# Editing a minibinder against a Ruegeria peptidoglycan-binding protein

The starting design was a three-helix, 66-residue minibinder that laid helices 2 and 3, and their connecting loop, against a peptidoglycan-binding protein from an unclassified Ruegeria.

Target sequence: MTKRTAAEDKARNEEVGLQLDQPTRQRVEETLTRLGYDAGPSDGVFDDRTRTAIRGFQKEWHFVETGYLDEVTFVRLLAIGIY

Starting design: NKEKIKRIFEKYLRKVRKKAKKKPEVLLRAEEALQTAYNILVKIKSDFSEEVIQEAFQSIFDRFFA

In silico complex, binder last:
């Protein structure tokens, strides 16, 4: 199965490289929820609902729709969630 | 990585202090937001480029002063 694109692989590797702790992952889920996306429970566990929510955010903000927290996606969510 | 984040964070602290010189309530809120972003970014293990770090702090700045 070769359906995962190079863009998805890169974004997945970037997310792994962030090494986000539980509170930061939880903050991301809370921010997506605050923006109106169904990210699942804000428990720091990224599930399929979280991936769908990230893709929705990426589409709205004109990022590549990968479903993973690449650096630019993470930084934008961080900035939104802090304010 | 921490030195890069600190340098850009201090740059944005100077920017908000200049921009909100006569608005102490806005200055306090902006400094708190920048500090929160700094605290989170220094915990992350990734080696962010200066451009990505600046985008984070610029986005926060713009929400107070755009």
């Amino acid at each position: 199965m070769t359906k995962r694109t190079a863009a998805e692989d890169k974004a997945r590797n970037e997310e792994v490289g962030l090494q986000l702790d539980q509170p930061t992952r939880q903050r991301v889920e809370e921010t997506l929820t605050r923006l109106g996306y169904d990210a699942g429970p804000s428990d720091g566990v990224f599930d399929d609902r979280t991936r769908t929510a990230i893709r929705g955010f990426q589409k709205e903000w004109h990022f590549v729709e990968t479903g993973y927290l690449d650096e630019v996606t993470f930084v934008r969510l961080l900035a939104i969630g802090i304010y | 990585n921490k030195e890069k984040i600190k340098r850009i964070f201090e740059k944005y602290l100077r920017k908000v202090r200049k921009k909100a010189k006569k608005k102490p309530e806005v200055l306090l809120r902006a400094e708190e937001a920048l500090q929160t972003a700094y605290n989170i970014l220094v915990k992350i293990k990734s080696d962010f480029s200066e451009e990505v770090i600046q985008e984070a702090f610029q986005s926060i700045f713009d929400r107070f002063f755009a």

Helix 2 covered a largely hydrophobic surface including target L18, L20, F74, L78 and I82, while helix 3 ran along target V75, R76, A79 and Y83. All structures and binding changes here were computed by a model, not measured. Each design was compared with the parent sequence, the best up to that point.

## T to W at position 36, F to L at position 64

Predicted affinity fell sharply. Binder T36 had rested on target I82, and binder F64 on target Y83. The variant could not be placed reliably, leaving open whether tryptophan's bulk, the lost ring at 64 or both mattered.

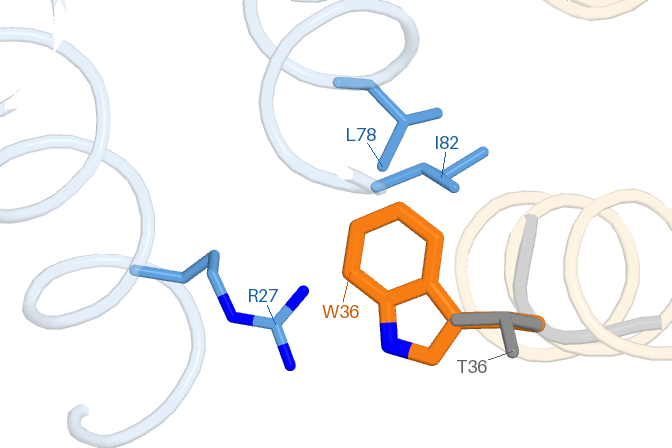
T to W at position 36, with the old side chain gray, the new one orange and target R27, L78 and I82 blue. Each close-up shows one of several predicted models, with close polar atoms joined by dashes; the description keeps to bonds found in a majority of the models.

## I to K at position 44, R to Q at position 63

This design was predicted to bind far more weakly and had no dependable pose. Binder I44 had nestled among target L18, L20 and F74, and binder R63 against target Y83. Burying a charge in that hydrophobic patch was plausibly costly, though neither edit was tried alone.

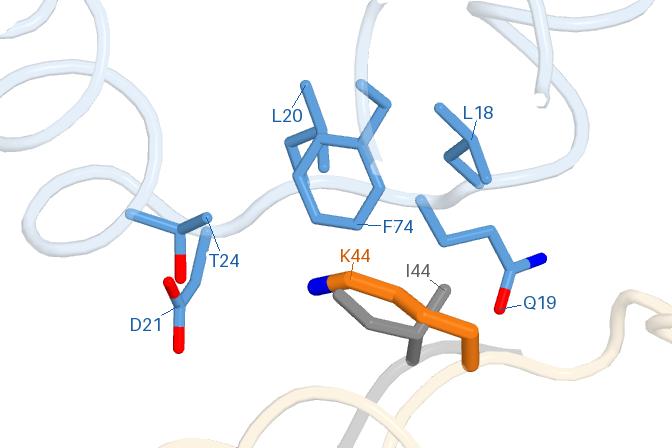
I to K at position 44, near target L18, L20 and F74.

## I to T at position 40

Threonine was expected to reduce affinity. Binder I40, on helix 2, had lain against target R27 and L78. A smaller, polar side chain probably covered them less well, but its placement was uncertain.

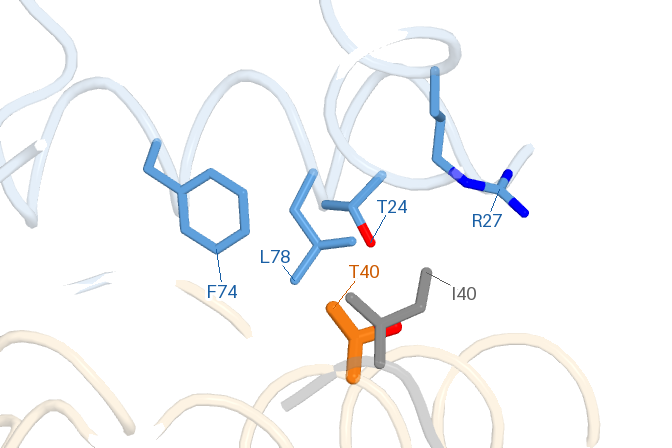
I to T at position 40, near target R27 and L78.

## E to D at position 55

The edit was predicted to be neutral and was not kept. The shorter acid on helix 3 still formed a salt bridge with target R76, suggesting that either length could reach.

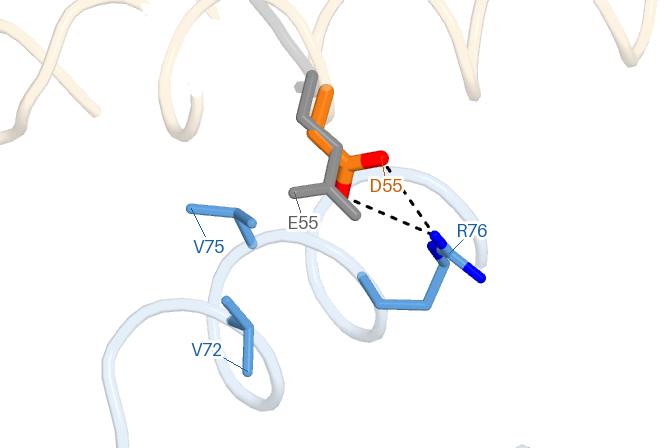
E to D at position 55, beside target V72, V75 and R76.

## S to A at position 46, S to E at position 59

Predicted affinity rose, and this design became the parent sequence. Binder loop position 46 stayed against target L18 but lost its hydrogen bond to target E71. On helix 3, E59 settled against target R76 and A79, which serine had only grazed, and binder F48 also reached target V75. A longer, acidic side chain beside arginine may have helped, but the edits were not separated.

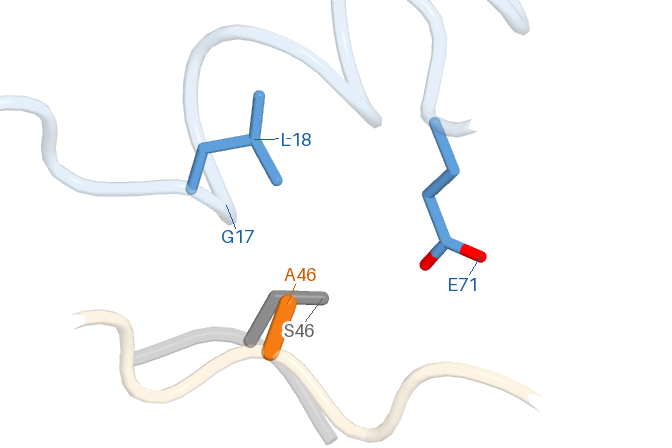
S to A at position 46, near target L18 and E71.

## A to Y at position 33, T to Y at position 36

Together, the tyrosines were expected to hurt. On helix 2, A33 had skimmed target I82 and T36 had pressed against it. Two large rings may have crowded that spot, although no trustworthy pose emerged.

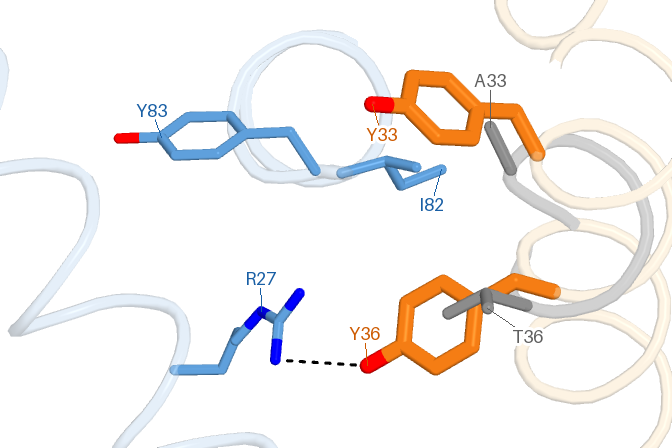
A to Y at position 33 and T to Y at position 36, near target R27, I82 and Y83.

## F to I at position 48, F to W at position 64

Predicted affinity barely moved, and the parent sequence stood. Binder I48 kept target E71 but lost L18, F74 and V75, while binder W64 only brushed target Y83. A hydrogen bond gained from binder R63 to the target's I82 backbone may have offset this.

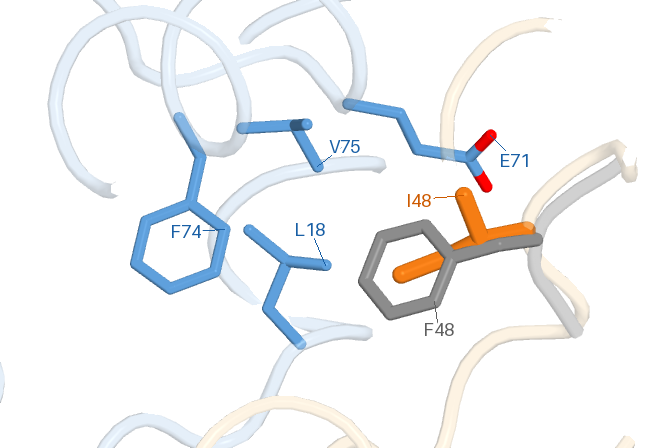
F to I at position 48, among target L18, E71, F74 and V75.

## A to Y at position 33, E to L at position 59

This pair was predicted to be neutral and was dropped. Binder Y33 met target I82 and Y83, binder L59 retained target R76 and A79, and binder R63 gained a hydrogen bond to the target's I82 backbone. Tolerance of Y33 here pointed to Y36 as the likelier problem in the double-tyrosine design.

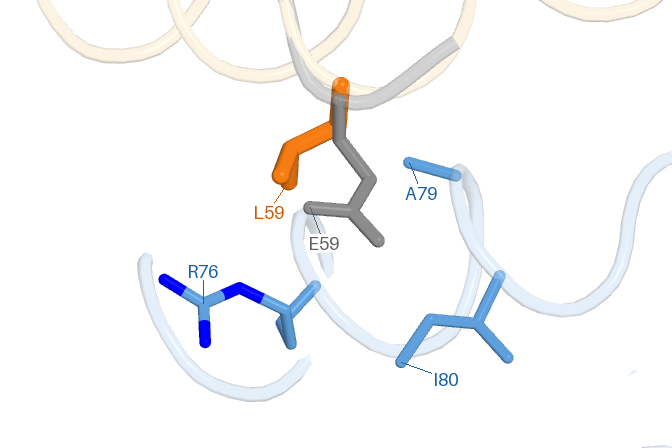
E to L at position 59, near target R76, A79 and I80.

## T to M at position 36

Methionine was predicted to be deleterious. Like threonine, it leaned on target I82, so the contacts did not explain the result. Every design enlarging this helix 2 residue had lost ground, hinting at limited room.

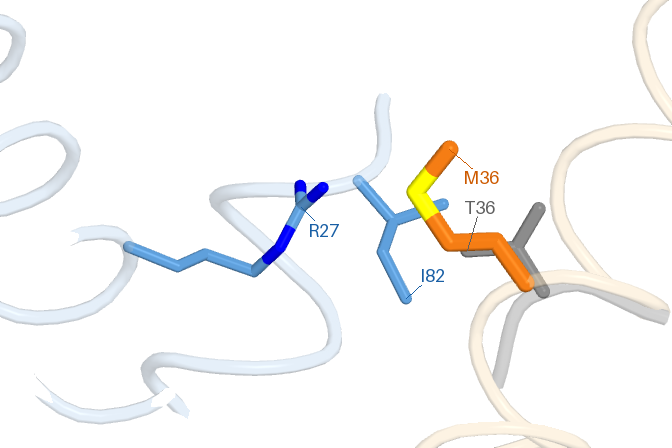
T to M at position 36, beside target R27 and I82.

## A to G at position 56, R to K at position 63

The design was predicted to bind more tightly, and both helix 3 edits were carried forward. Binder R63 had hydrogen-bonded to the target's I80 backbone but sat near the like charge of target R34. K63 shed that close approach and the contact with target Y83, bonding to the backbone of target A79, I80 and I82. Lysine plausibly suited the exposed carbonyls at this helix end. Meanwhile, binder G56 eased off target V75 and binder V52 gained target V72, so either edit could have contributed.

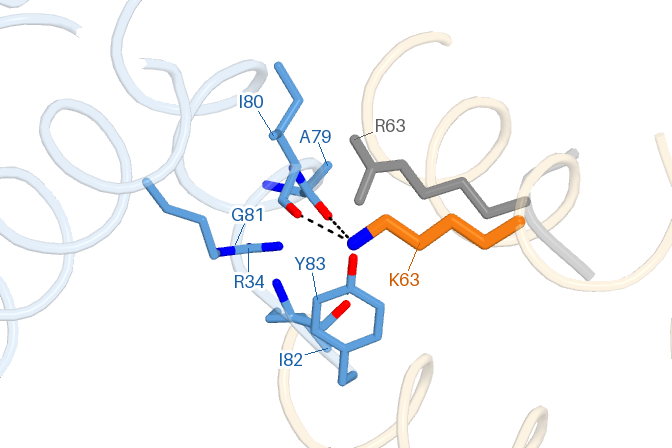
R to K at position 63, near target R34, A79, I80 and I82.

## K to G at position 45

Glycine was expected to enhance affinity and joined the parent sequence. Binder K45 had scarcely reached target Q19, and G45 made no lasting contact. Glycine may have eased the loop's turn, though the contacts offered no explanation.

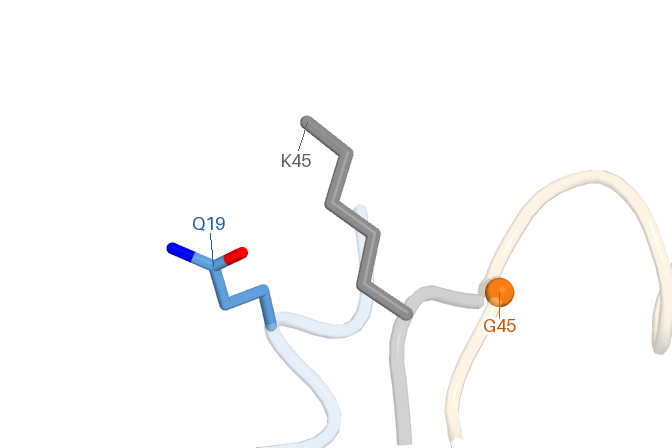
K to G at position 45, beside target Q19.

## K to R at position 15

Predicted affinity held level, and lysine stayed. Both residues carried a positive charge on helix 1, and neither engaged the target.

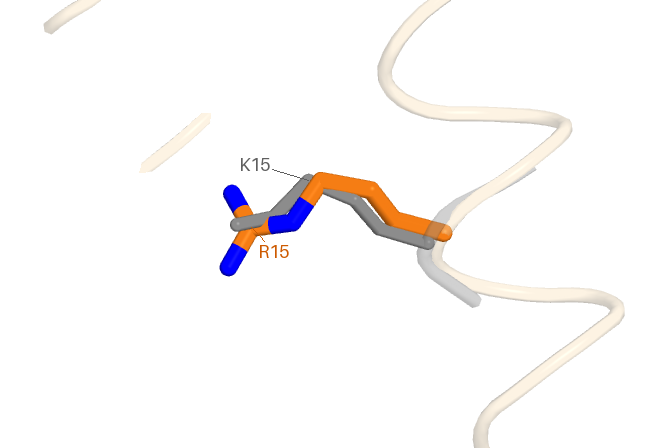
K to R at position 15, with no target residue nearby.

## F to H at position 48, E to F at position 59

These edits were predicted to be strongly deleterious, and the pose became uncertain. Binder F48 had covered target L18, E71, F74 and V75, and binder E59 had met target R76, A79 and I80. Polar histidine may have suited the hydrophobic patch poorly, or F59 may have been too bulky.

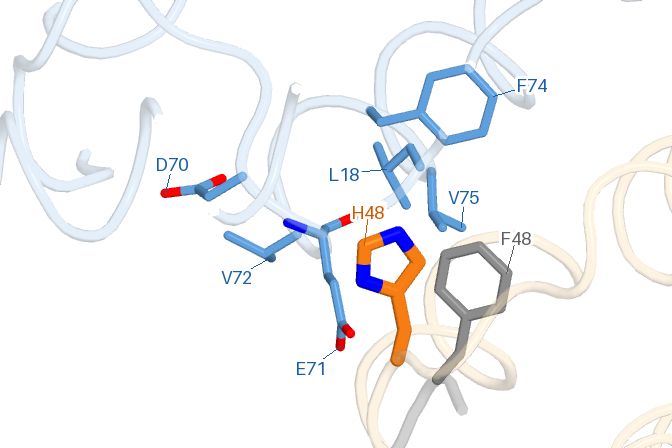
F to H at position 48, overlaid on the parent's pose near target L18, E71, F74 and V75.

## N to D at position 39

Predicted affinity fell. Neither residue at this helix 2 position held a target contact, yet binder K63 lost its hydrogen bonds to the target backbone while binder A37 gained target I82. The added charge may have acted indirectly by shifting the pose.

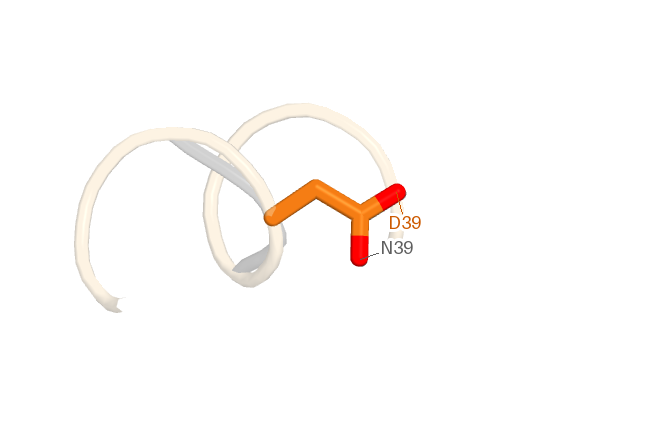
N to D at position 39, with no target residue nearby.

## G to T at position 56

Threonine was expected to hurt considerably. It only grazed target V75, L78 and A79, but binder E55 lost its salt bridge to target R76, and binder V52 and E59 lost target V72 and I80, respectively. The branched side chain may have tilted helix 3, whose far end gained contacts with target I82 and Y83.

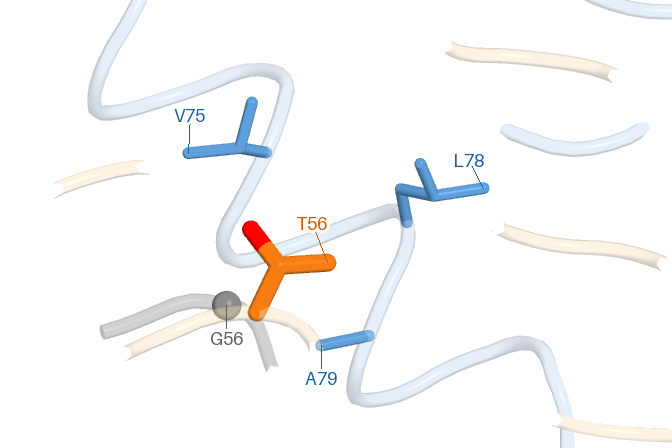
G to T at position 56, facing target V75, L78 and A79.

## K to R at position 6

This edit was predicted to be neutral and was set aside. It preserved the charge at a helix 1 position that stayed clear of the target.

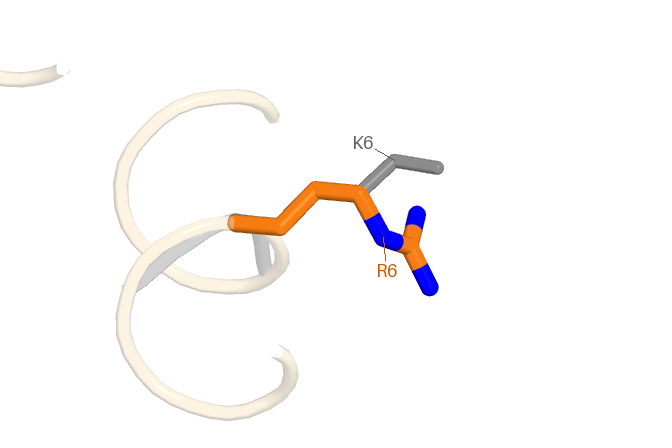
K to R at position 6, with no target residue nearby.

## K to R at position 23

The design was predicted to bind about as tightly as the parent sequence, which remained in place. Neither loop residue engaged the target, although binder K63 picked up target Y83.

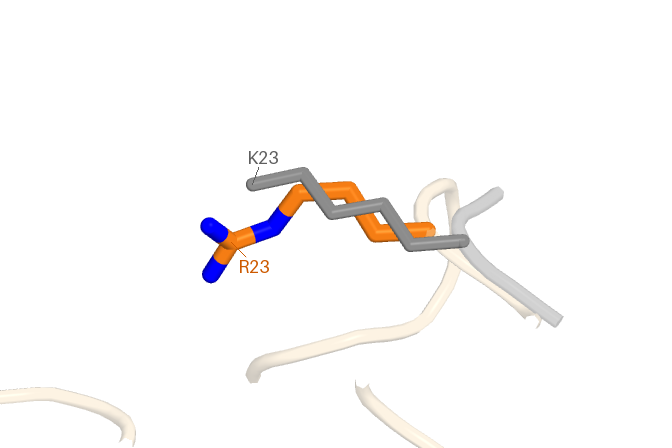
K to R at position 23, with no target residue nearby.

## N to S at position 1

Serine was predicted to be beneficial and was kept. The binder's first residue had no persistent target contact before or after, leaving the gain unexplained.

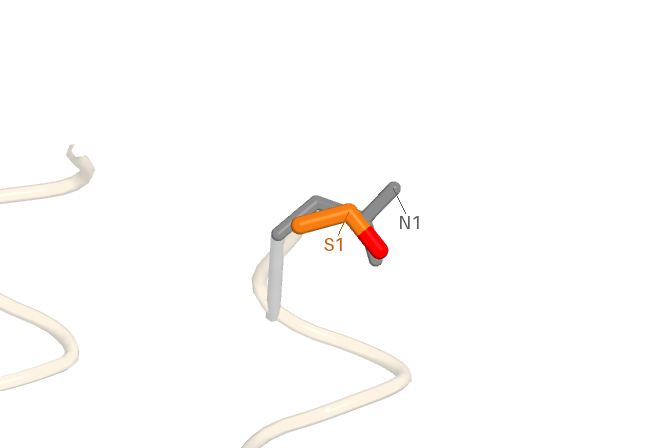
N to S at position 1, with no target residue nearby.

## K to V at position 63

Predicted affinity dropped steeply. Valine touched target Y83, but its side chain could not replace lysine's hydrogen bonds to the backbone of target A79, I80 and I82. Losing them was the likely cause.

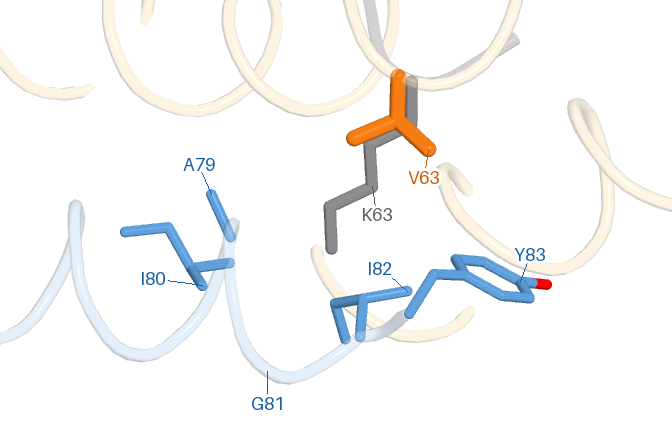
K to V at position 63, near target A79, I80, I82 and Y83.

## The resulting design and what the target favored

The best design carried S1, G45, A46, G56, E59 and K63. Its interface was modelled with confidence, and it was predicted to bind far more tightly than the starting design.

Final sequence: SKEKIKRIFEKYLRKVRKKAKKKPEVLLRAEEALQTAYNILVKIGADFSEEVIQEGFQEIFDKFFA

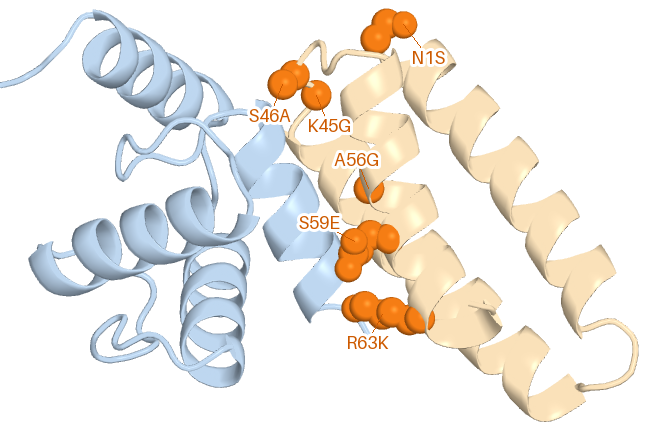
The final complex, with the target pale blue, the binder pale orange and the changed side chains as orange spheres.

The predictions favored a hydrophobic center: binder I40 and L41 against target L78, binder I44 and F48 around target L18 and F74, and binder V52 and I60 against target V75 and A79, respectively. Around it, binder K43 paired with target D21, an acid at binder position 55 with target R76, and binder K63 with the target backbone at A79, I80 and I82. They also favored small binder residues at 36, 45 and 56, while A46 and E59 were supported only as a pair.

Changes to avoid, as modelled, were extra bulk at binder position 36 or 56, threonine at 40, aspartate at 39 and valine at 63. Charged or polar residues at 44 and 48 also looked unfavorable, though only in paired edits.